# Fitting a minibinder to translation initiation factor IF-3

The surface this binder covers on bacterial translation initiation factor IF-3 consists mostly of beta strands and their connecting loops, with a helix at one side. Leucine, isoleucine and valine side chains lie among lysines and polar loop residues. The binder has 66 residues and meets this surface mainly through its own strands.

Target sequence: MANFQNPQQDKNRKNDKQNSDIVNEKIHFKEVLVIGPNGESLGKMNRFAALKKAEEYDLDLLCVAPNANPPVCKIINYGKYRFEAQKKAKEAKKNQKIIEIKEIQLTPQIGEHDIQTKVKAAIRFLQDGNKIKVGVRFRGRQLTHVEVGEDVLNKFIDYVKDYSVIEKAPSLDGKWLTCTLASKIKK

Starting binder: DPDDEADRAFVRRALALAGPDAPVDVDDFYDGDDLFAAIQDRETNELYLFRRRGRGDVVELIWPPQ

This is the structural model for those sequences.
């Protein structure tokens, strides 16, 4: 019960922290610097005067720099501020996650020249931050000698190892032996 | 990130305009597309507040008044 060194409790405290914007009545600072709704300074004032000023605009008072001396507060529509902050966070996360998966097809009998051509393409895709789904396609009785395709796939992986990490290990599914390679370059 | 570099450039310019050689505390925040920087001189306790409107390159002094 007395042991509070668990890092997982810090994550729960961070959730409380994220829900604890210092807005309106939560502002307990004695004196604050107030920024008006148009970004102009309204000067230093006590917290009661600051709250009254926000009320005159029919807006909220948000502490934007609580560690400054005096702390800095802004007169703002808090609901709109929260909505826009959440929207910007979602858009940034979405843009960060635009990773394409590029497909590369091999055969068990692929020649060295052709494998090198495909290696060049894979390296280009990986350097752009994309993932590669590389597969060896088997036809007919080639499925009785999967080890030949495995050798080709492992050779390909080795050629691109400096640019990639294995995300999904080689796996045979139907006529395809496939794996997924992620880029070492984070987008 | 180009946006992060632009923000750092703004803070550097704000620091230059504030003028302290002493250590400072810096805090920044967005309001819409505008970026503010609060710069606190640790020795004098002077507070400087600057704004960059949107993606502009003009650095405005908001506090103290000129």
């Amino acid at each position: 019960m007395a042991n509070f060194q668990n890092p997982q409790q810090d994550k729960n405290r961070k959730n409380d922290k994220q829900n604890s914007d210092i807005v309106n009545e939560k502002i307990h600072f004695k004196e604050v610097l107030v920024i008006g709704p148009n970004g102009e300074s309204l000067g230093k004032m006590n917290r009661f005067a600051a709250l009254k000023k926000a009320e005159e605009y029919d807006l909220d008072l948000l502490c934007v720099a609580p560690n400054a001396n005096p702390p800095v507060c802004k007169i703002i529509n808090y609901g709109k501020y929260r909505f826009e902050a959440q929207k910007k966070a979602k858009e940034a996360k979405k843009n960060q996650k635009i990773i394409e998966i590029k497909e590369i097809q091999l055969t068990p009998q692929i020649g060295e020249h052709d494998i090198q051509t495909k290696v060049k393409a894979a390296i280009r895709f990986l350097q752009d931050g994309n993932k590669i789904k590389v597969g060896v396609r088997f036809r007919g009785r080639q499925l009785t000698h999967v080890e030949v395709g495995e050798d080709v796939l492992n050779k390909f992986i080795d050629y691109v190892k400096d640019y990639s990490v294995i995300e999904k290990a080689p796996s045979l599914d139907g006529k395809w032996l496939t794996c997924t390679l992620a880029s070492k370059i984070k987008k | 990130d180009p946006d992060d570099e632009a923000d750092r450039a703004f803070v550097r310019r704000a620091l230059a305009l504030a003028g302290p050689d002493a250590p400072v505390d810096v805090d920044d925040f967005y309001d819409g597309d505008d970026l503010f920087a609060a710069i606190q001189d640790r020795e004098t306790n002077e507070l400087y507040l600057f704004r960059r409107r949107g993606r502009g390159d003009v650095v405005e002094l908001i506090w103290p008044p000129q």

Every structure and every effect on binding described here is computed rather than measured. Each trial makes mutations in the parent, meaning the best design so far, and is compared with it.

Trial 1. Q: What do Phe29Ile and Gln40Ser do? Binder Phe29, in strand 1, rests against target Val64, while Gln40, in strand 2, hydrogen-bonds to the backbone of target Asn69. A: They bring a large predicted loss. No reliable pose emerges, so any explanation is tentative, but the smaller side chains may fail to reach their partners.

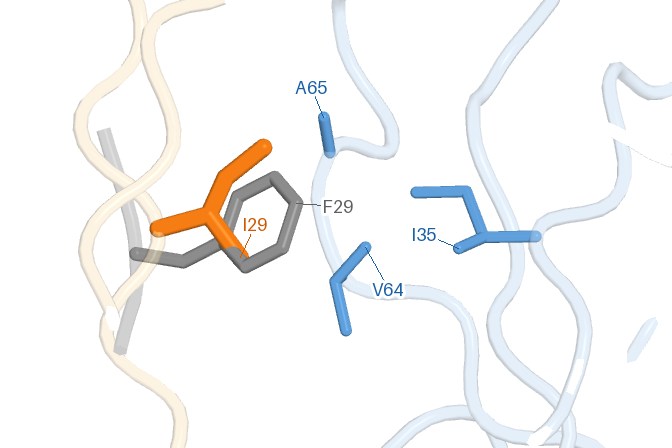
Phe29Ile overlaid on the parent's pose, with the old side chain gray, the new one orange, and target Ile35, Val64 and Ala65 blue. These views use one predicted model apiece and draw its polar contacts as dashes; the discussion ignores those that don't recur across predictions.

Trial 2. Q: How do Leu49Met and Ile62Thr fare? Binder Leu49, in strand 3, contacts target Ile35, and Ile62, in strand 4, contacts target Ser41. A: The variant underperforms in silico. The methionine meets target Val72 instead, and the threonine only grazes Ser41, suggesting looser packing along this stretch.

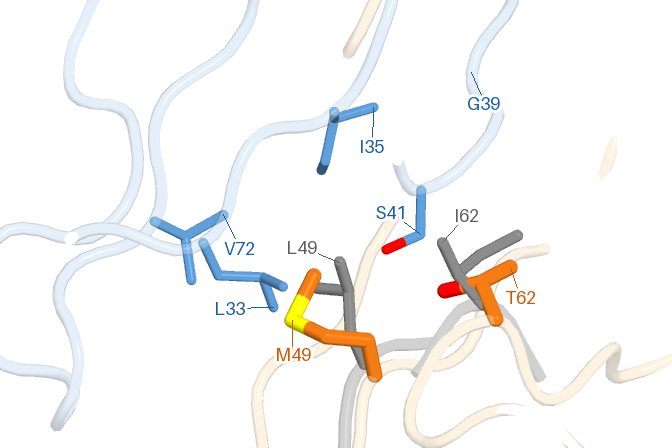
Leu49Met and Ile62Thr beside target Ile35, Ser41 and Val72.

Trial 3. Q: What about Gln40Ser with Leu47Ser? The glutamine bonds to target Asn69, and the strand 3 leucine leans on target Ala68. A: The pair is predicted to destabilize the complex. Binder Ser47 hydrogen-bonds to the Asn69 backbone, but Ser40 hardly reaches that loop, and binder Ile62 leaves target Ser41. The new bonds apparently do not repay what is lost.

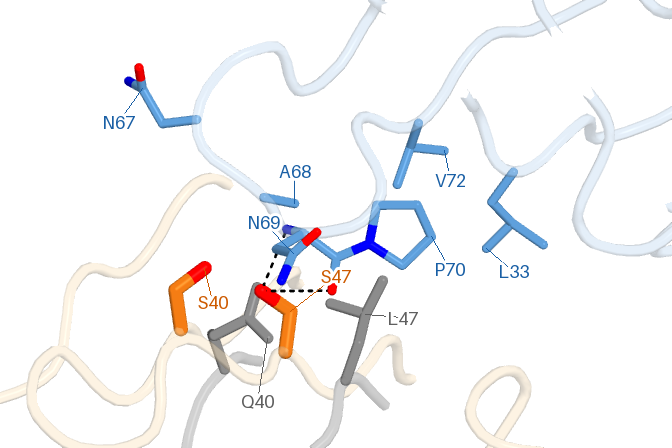
Leu47Ser and Gln40Ser with target Asn67, Ala68 and Asn69.

Trial 4. Q: What follows from Asp31Phe and Leu47Val? Binder Asp31, in strand 1, forms a salt bridge with target Lys74, and the leucine touches target Ala68. A: The calculation strongly disfavors them and finds no dependable pose. Phenylalanine cannot form the salt bridge, a plausible cause, though the shorter valine may contribute.

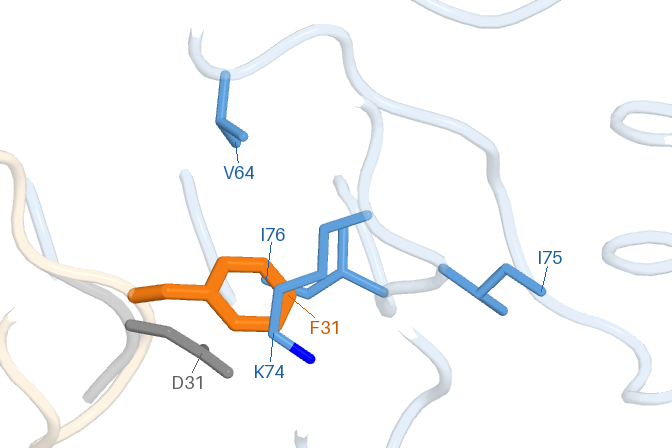
Asp31Phe overlaid on the parent's pose, near target Lys74 and Ile76.

Trial 5. Q: How does Phe29Ile do alongside Gln40Lys? The original residues contact target Val64 and Asn69, respectively. A: This variant is predicted to bind much more weakly, and its placement is uncertain. Both variants containing Phe29Ile suffer badly, hinting that the ring matters, but each also changes binder Gln40.

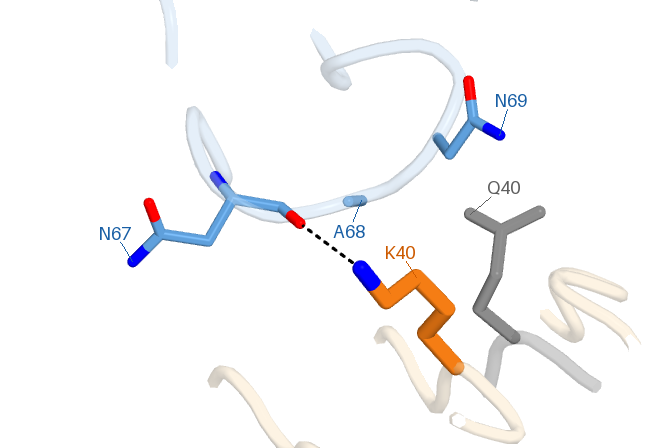
Gln40Lys with target Asn67, Ala68 and Asn69.

Trial 6. Q: What happens with two new acids, Tyr30Glu and Ile62Asp? The strand 1 tyrosine brushes target Tyr81, and the isoleucine lies against target Ser41. A: The predicted loss is large, with no trustworthy pose to inspect. One possibility is the cost of pulling water away from charges that find no partner.

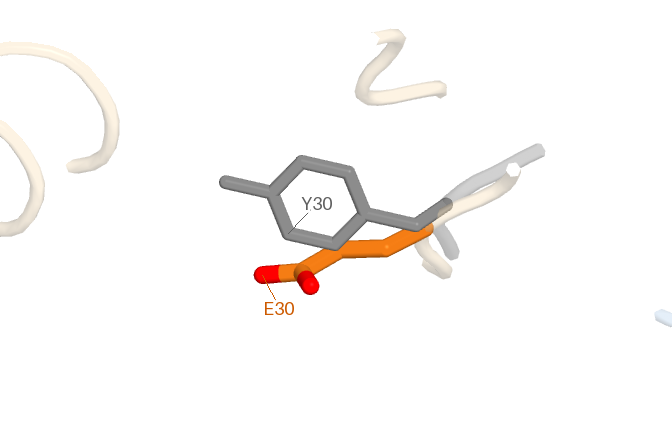
Tyr30Glu overlaid on the parent's pose, with no target residue close enough to draw.

Trial 7. Q: What do Asp31Tyr and Trp63Tyr change? The aspartate pairs with target Lys74, and the strand 4 tryptophan covers target Leu33 and Lys44. A: They are predicted to destabilize the complex severely. Binder Tyr63 keeps both contacts, while Tyr31 lies against target Lys74 and Ile76 and hydrogen-bonds to the target backbone at Pro37 and Ile75. The missing salt bridge may outweigh these additions.

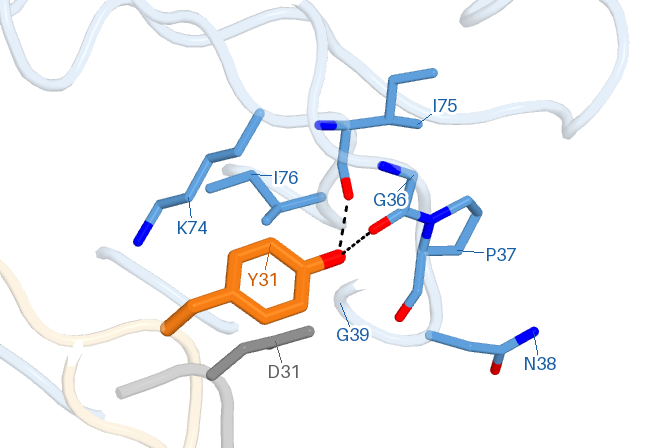
Asp31Tyr among target Pro37, Lys74, Ile75 and Ile76.

Trial 8. Q: Where do Gln40Met and Leu49Tyr lead? The glutamine holds the backbone of target Asn69, and the leucine meets target Ile35. A: The variant underperforms badly in silico, and its pose is unresolved. Methionine lacks the hydrogen-bonding amide, and tyrosine may be too bulky here; either could be responsible.

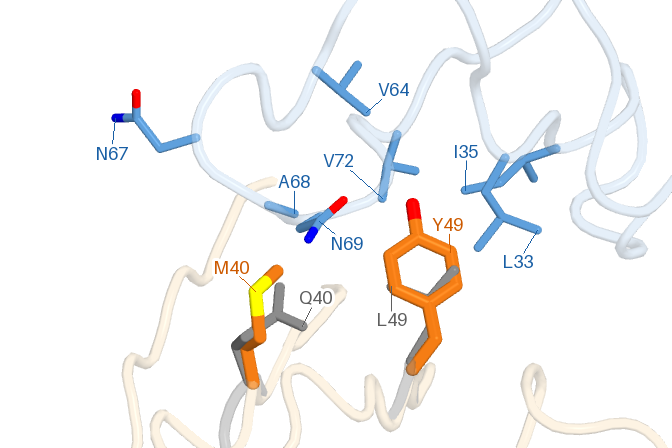
Leu49Tyr and Gln40Met overlaid on the parent's pose, near target Ile35, Asn69 and Val72.

Trial 9. Q: What comes of Leu15Ile and Asp27Asn? The helix 1 leucine has no consistent target contact, and the strand 1 aspartate skims target Val64 and Ala65. A: This is a predicted gain, and both mutations enter the parent. The asparagine settles against Ala65. Binder Asp31, Phe36 and Leu49 add contacts with target Ile76, Gly39 and Leu33, respectively, while binder Ile62 leaves target Ser41. A neutral amide may suit the nonpolar neighbors better than a charge, though the two mutations are not separated.

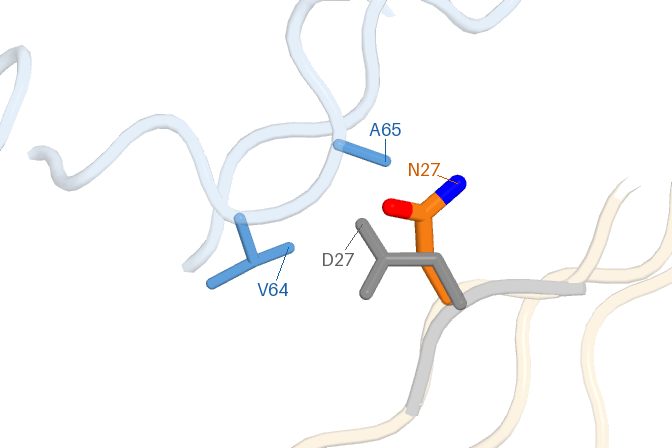
Asp27Asn beside target Val64 and Ala65, with the earlier binder overlaid on the new pose.

Trial 10. Q: How does the new parent respond to Asp31Arg and Ala38Leu? The aspartate bridges to target Lys74 and touches Ile76 nearby; the strand 2 alanine just reaches target Ala65. A: Much weaker binding is predicted, without a credible pose. Arginine could repel the lysine, and leucine could crowd the interface.

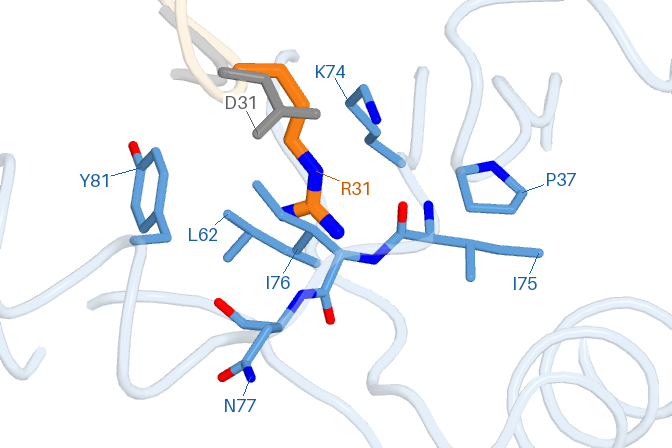
Asp31Arg overlaid on the parent's pose, near target Lys74, Ile76 and Tyr81.

Trial 11. Q: What is the effect of Arg8Lys and Leu47Phe? The helix 1 arginine makes no lasting target contact, while the leucine lightly touches target Leu33, Val72 and the loop from Ala68 to Pro70. A: The pair is heavily disfavored by the calculation. The binder docks differently, with the phenylalanine against target Ile35 and Lys74, perhaps because the ring does not fit the earlier arrangement.

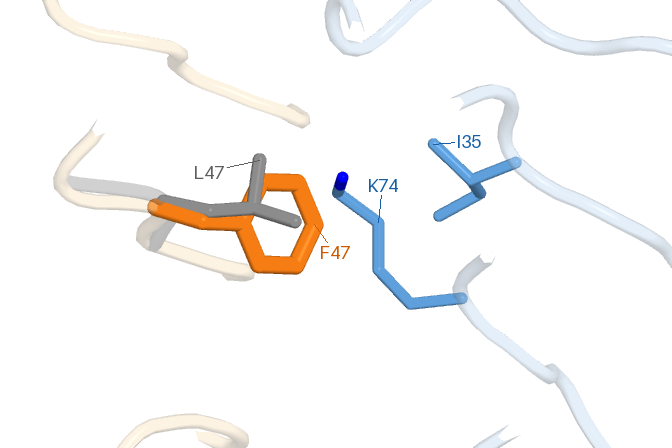
Leu47Phe with target Ile35 and Lys74, with the parent overlaid on the new pose.

Trial 12. Q: What about Gly32Arg and Gln40Asp? The loop glycine grazes target Glu84 and Lys88; the glutamine contacts target Ala68 and bonds to the Asn69 backbone. A: A large predicted loss results. The pose shifts, the new aspartate forms a salt bridge with target Lys90, and the arginine finds no steady partner. Packing contacts with target Leu33, Lys74 and Ile76 are lost, probably costing more than the bridge supplies.

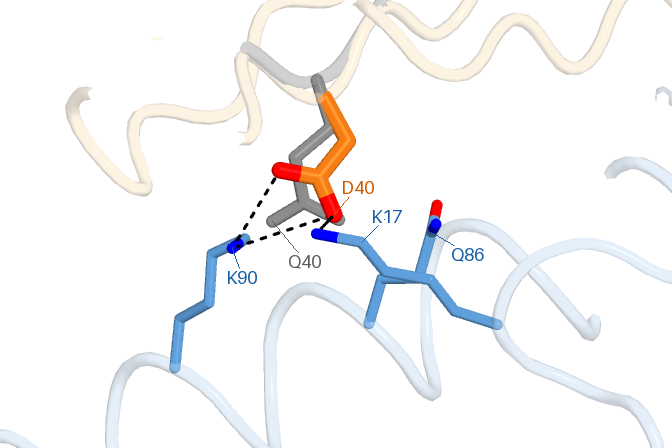
Gln40Asp near target Lys17, Gln86 and Lys90, with the parent overlaid on the new pose.

Trial 13. Q: What happens when Asn27Asp restores the starting residue alongside Gln40Met? The asparagine sits on target Ala65, and the glutamine on target Ala68 and Asn69. A: The variant is predicted to bind far more weakly. Both replacements keep those neighbors, but the hydrogen bond to Asn69 disappears, as do some contacts of binder Asp31 and Phe36. Filling the space seems insufficient at position 40, although the restored charge may share the blame.

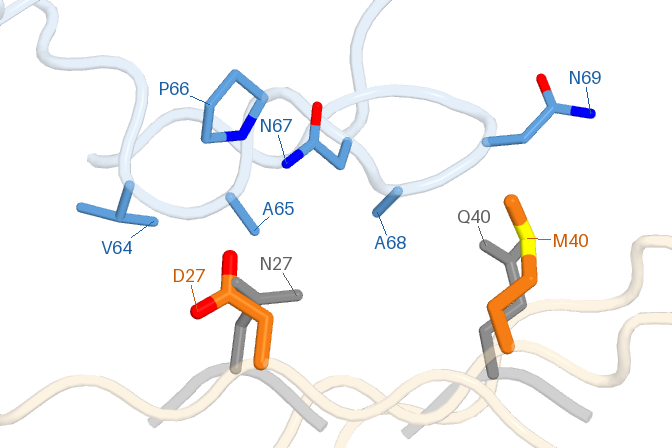
Gln40Met and Asn27Asp along the target segment from Val64 to Asn69.

Trial 14. Q: How do Leu49Ile and Trp63Tyr fare? The leucine contacts target Leu33, Ile35 and Val72, and the tryptophan contacts target Leu33, Gly43 and Lys44. A: The variant outperforms the parent in silico, and both mutations carry forward. The isoleucine keeps Ile35 and Val72, the tyrosine keeps Leu33, and binder Ile62 trades target Ile35 for Gly39. Several contacts vanish, so contacts alone do not explain the gain. Trp63Tyr also appears in trial 7, which points to Asp31Tyr as the likelier problem there.

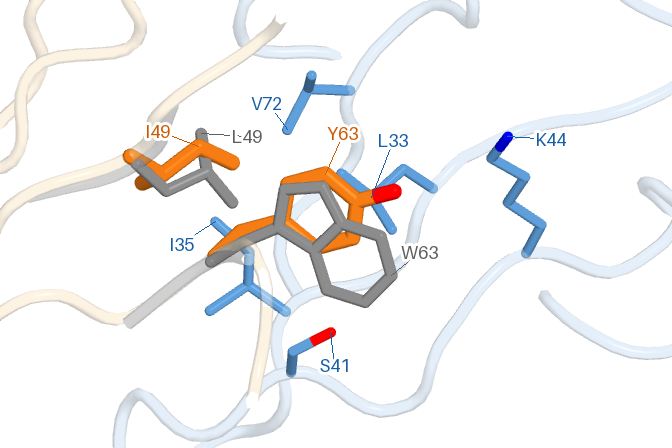
Leu49Ile and Trp63Tyr near target Leu33, Ile35, Lys44 and Val72, with the earlier binder overlaid on the new pose.

Trial 15. Q: What do Asp25Arg and Ile62Thr bring? The strand 1 aspartate has no regular target partner, and the isoleucine now rests on target Gly39 and Glu40. A: The calculation disfavors them. In a shifted pose, the arginine hydrogen-bonds to the backbone of target Asn67, and the threonine retains only Glu40. As in trial 2, a smaller, more polar residue at 62 may pack less well.

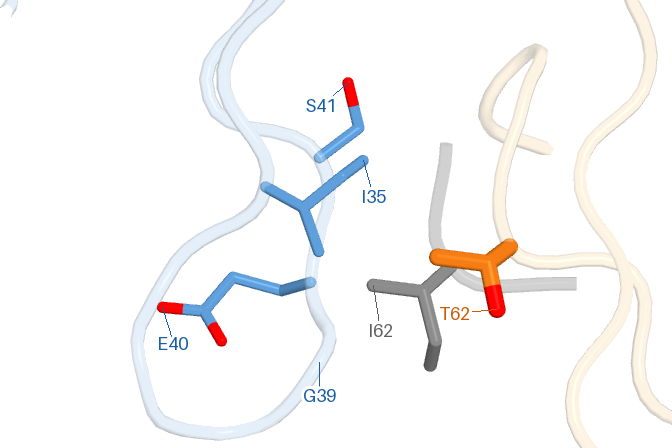
Ile62Thr beside target Gly39, Glu40 and Ser41.

Trial 16. Q: What follows from Phe36Trp and Arg42Glu? The strand 2 phenylalanine touches target Gly39 and Lys74, while the loop arginine has no stable target contact. A: The result is a predicted loss. The tryptophan keeps both partners and adds target Ile35, the glutamate stays unengaged, and binder Ile62 loses target Gly39. The larger ring may disturb its neighbors, or the charge reversal may matter; the contacts do not settle it.

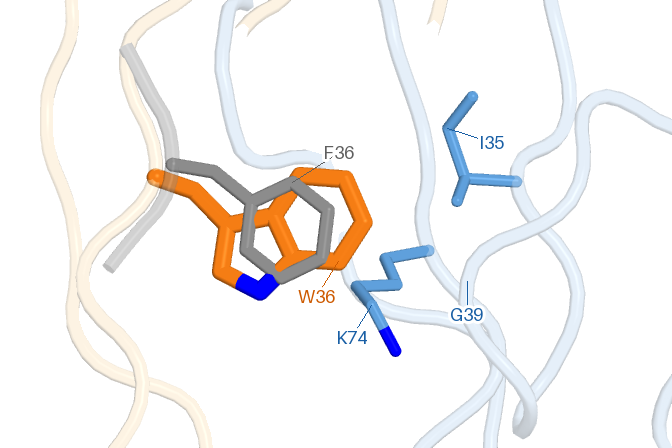
Phe36Trp with target Ile35, Gly39 and Lys74.

Trial 17. Q: How do Asp4Glu, in helix 1, and Pro23Thr, in a loop, affect things? Neither original residue touches the target consistently. A: Predicted binding is essentially unchanged, and the parent stays. Neither replacement gains a steady contact, which probably explains the indifference.

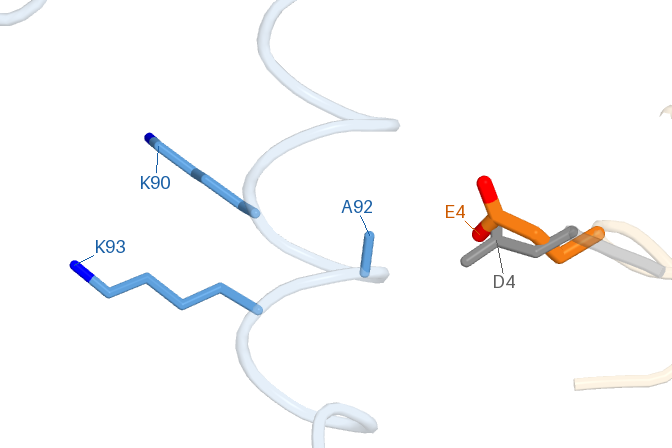
Asp4Glu with target Lys90, Ala92 and Lys93.

## The best design and what IF-3 wants

The best design comes from trial 14 and carries Leu15Ile, Asp27Asn, Leu49Ile and Trp63Tyr. It is predicted to bind much more tightly than the starting binder, with a confidently modelled interface.

Final binder: DPDDEADRAFVRRAIALAGPDAPVDVNDFYDGDDLFAAIQDRETNELYIFRRRGRGDVVELIYPPQ

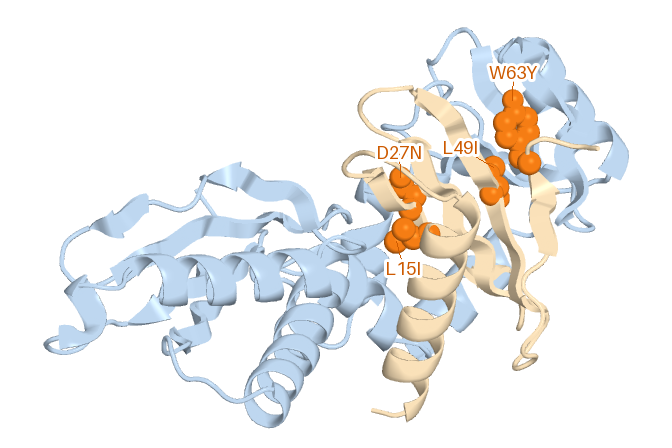
The final complex, with the target pale blue, the binder pale orange and the side chains that differ from the start as orange spheres.

The predictions favor two polar anchors on the binder: an acid at 31 to pair with target Lys74, and a glutamine at 40 to reach the backbone of target Asn69. Every variant replacing either is disfavored, although each carries a second mutation too. Binder Arg51, never varied, adds a hydrogen bond to the backbone of target Asn38.

Around these anchors, the calculation favors nonpolar packing of matched size. Binder Phe29 covers target Val64 and Lys74, and Phe36 meets target Gly39 and Lys74. Binder Ile49 sits on target Ile35 and Val72, and Ile62 on target Gly39 and Glu40. Tyrosines at binder positions 30 and 63 contact target Lys88 and Leu33, respectively, and a neutral amide at 27 lies against target Ala65.

On this paired evidence, the predictions argue against larger side chains at binder positions 36, 38, 47 and 49, smaller polar ones at 62, and removing the ring at 29 or 30. They favor keeping the anchors and existing packing over adding hydrogen bonds or salt bridges at their expense.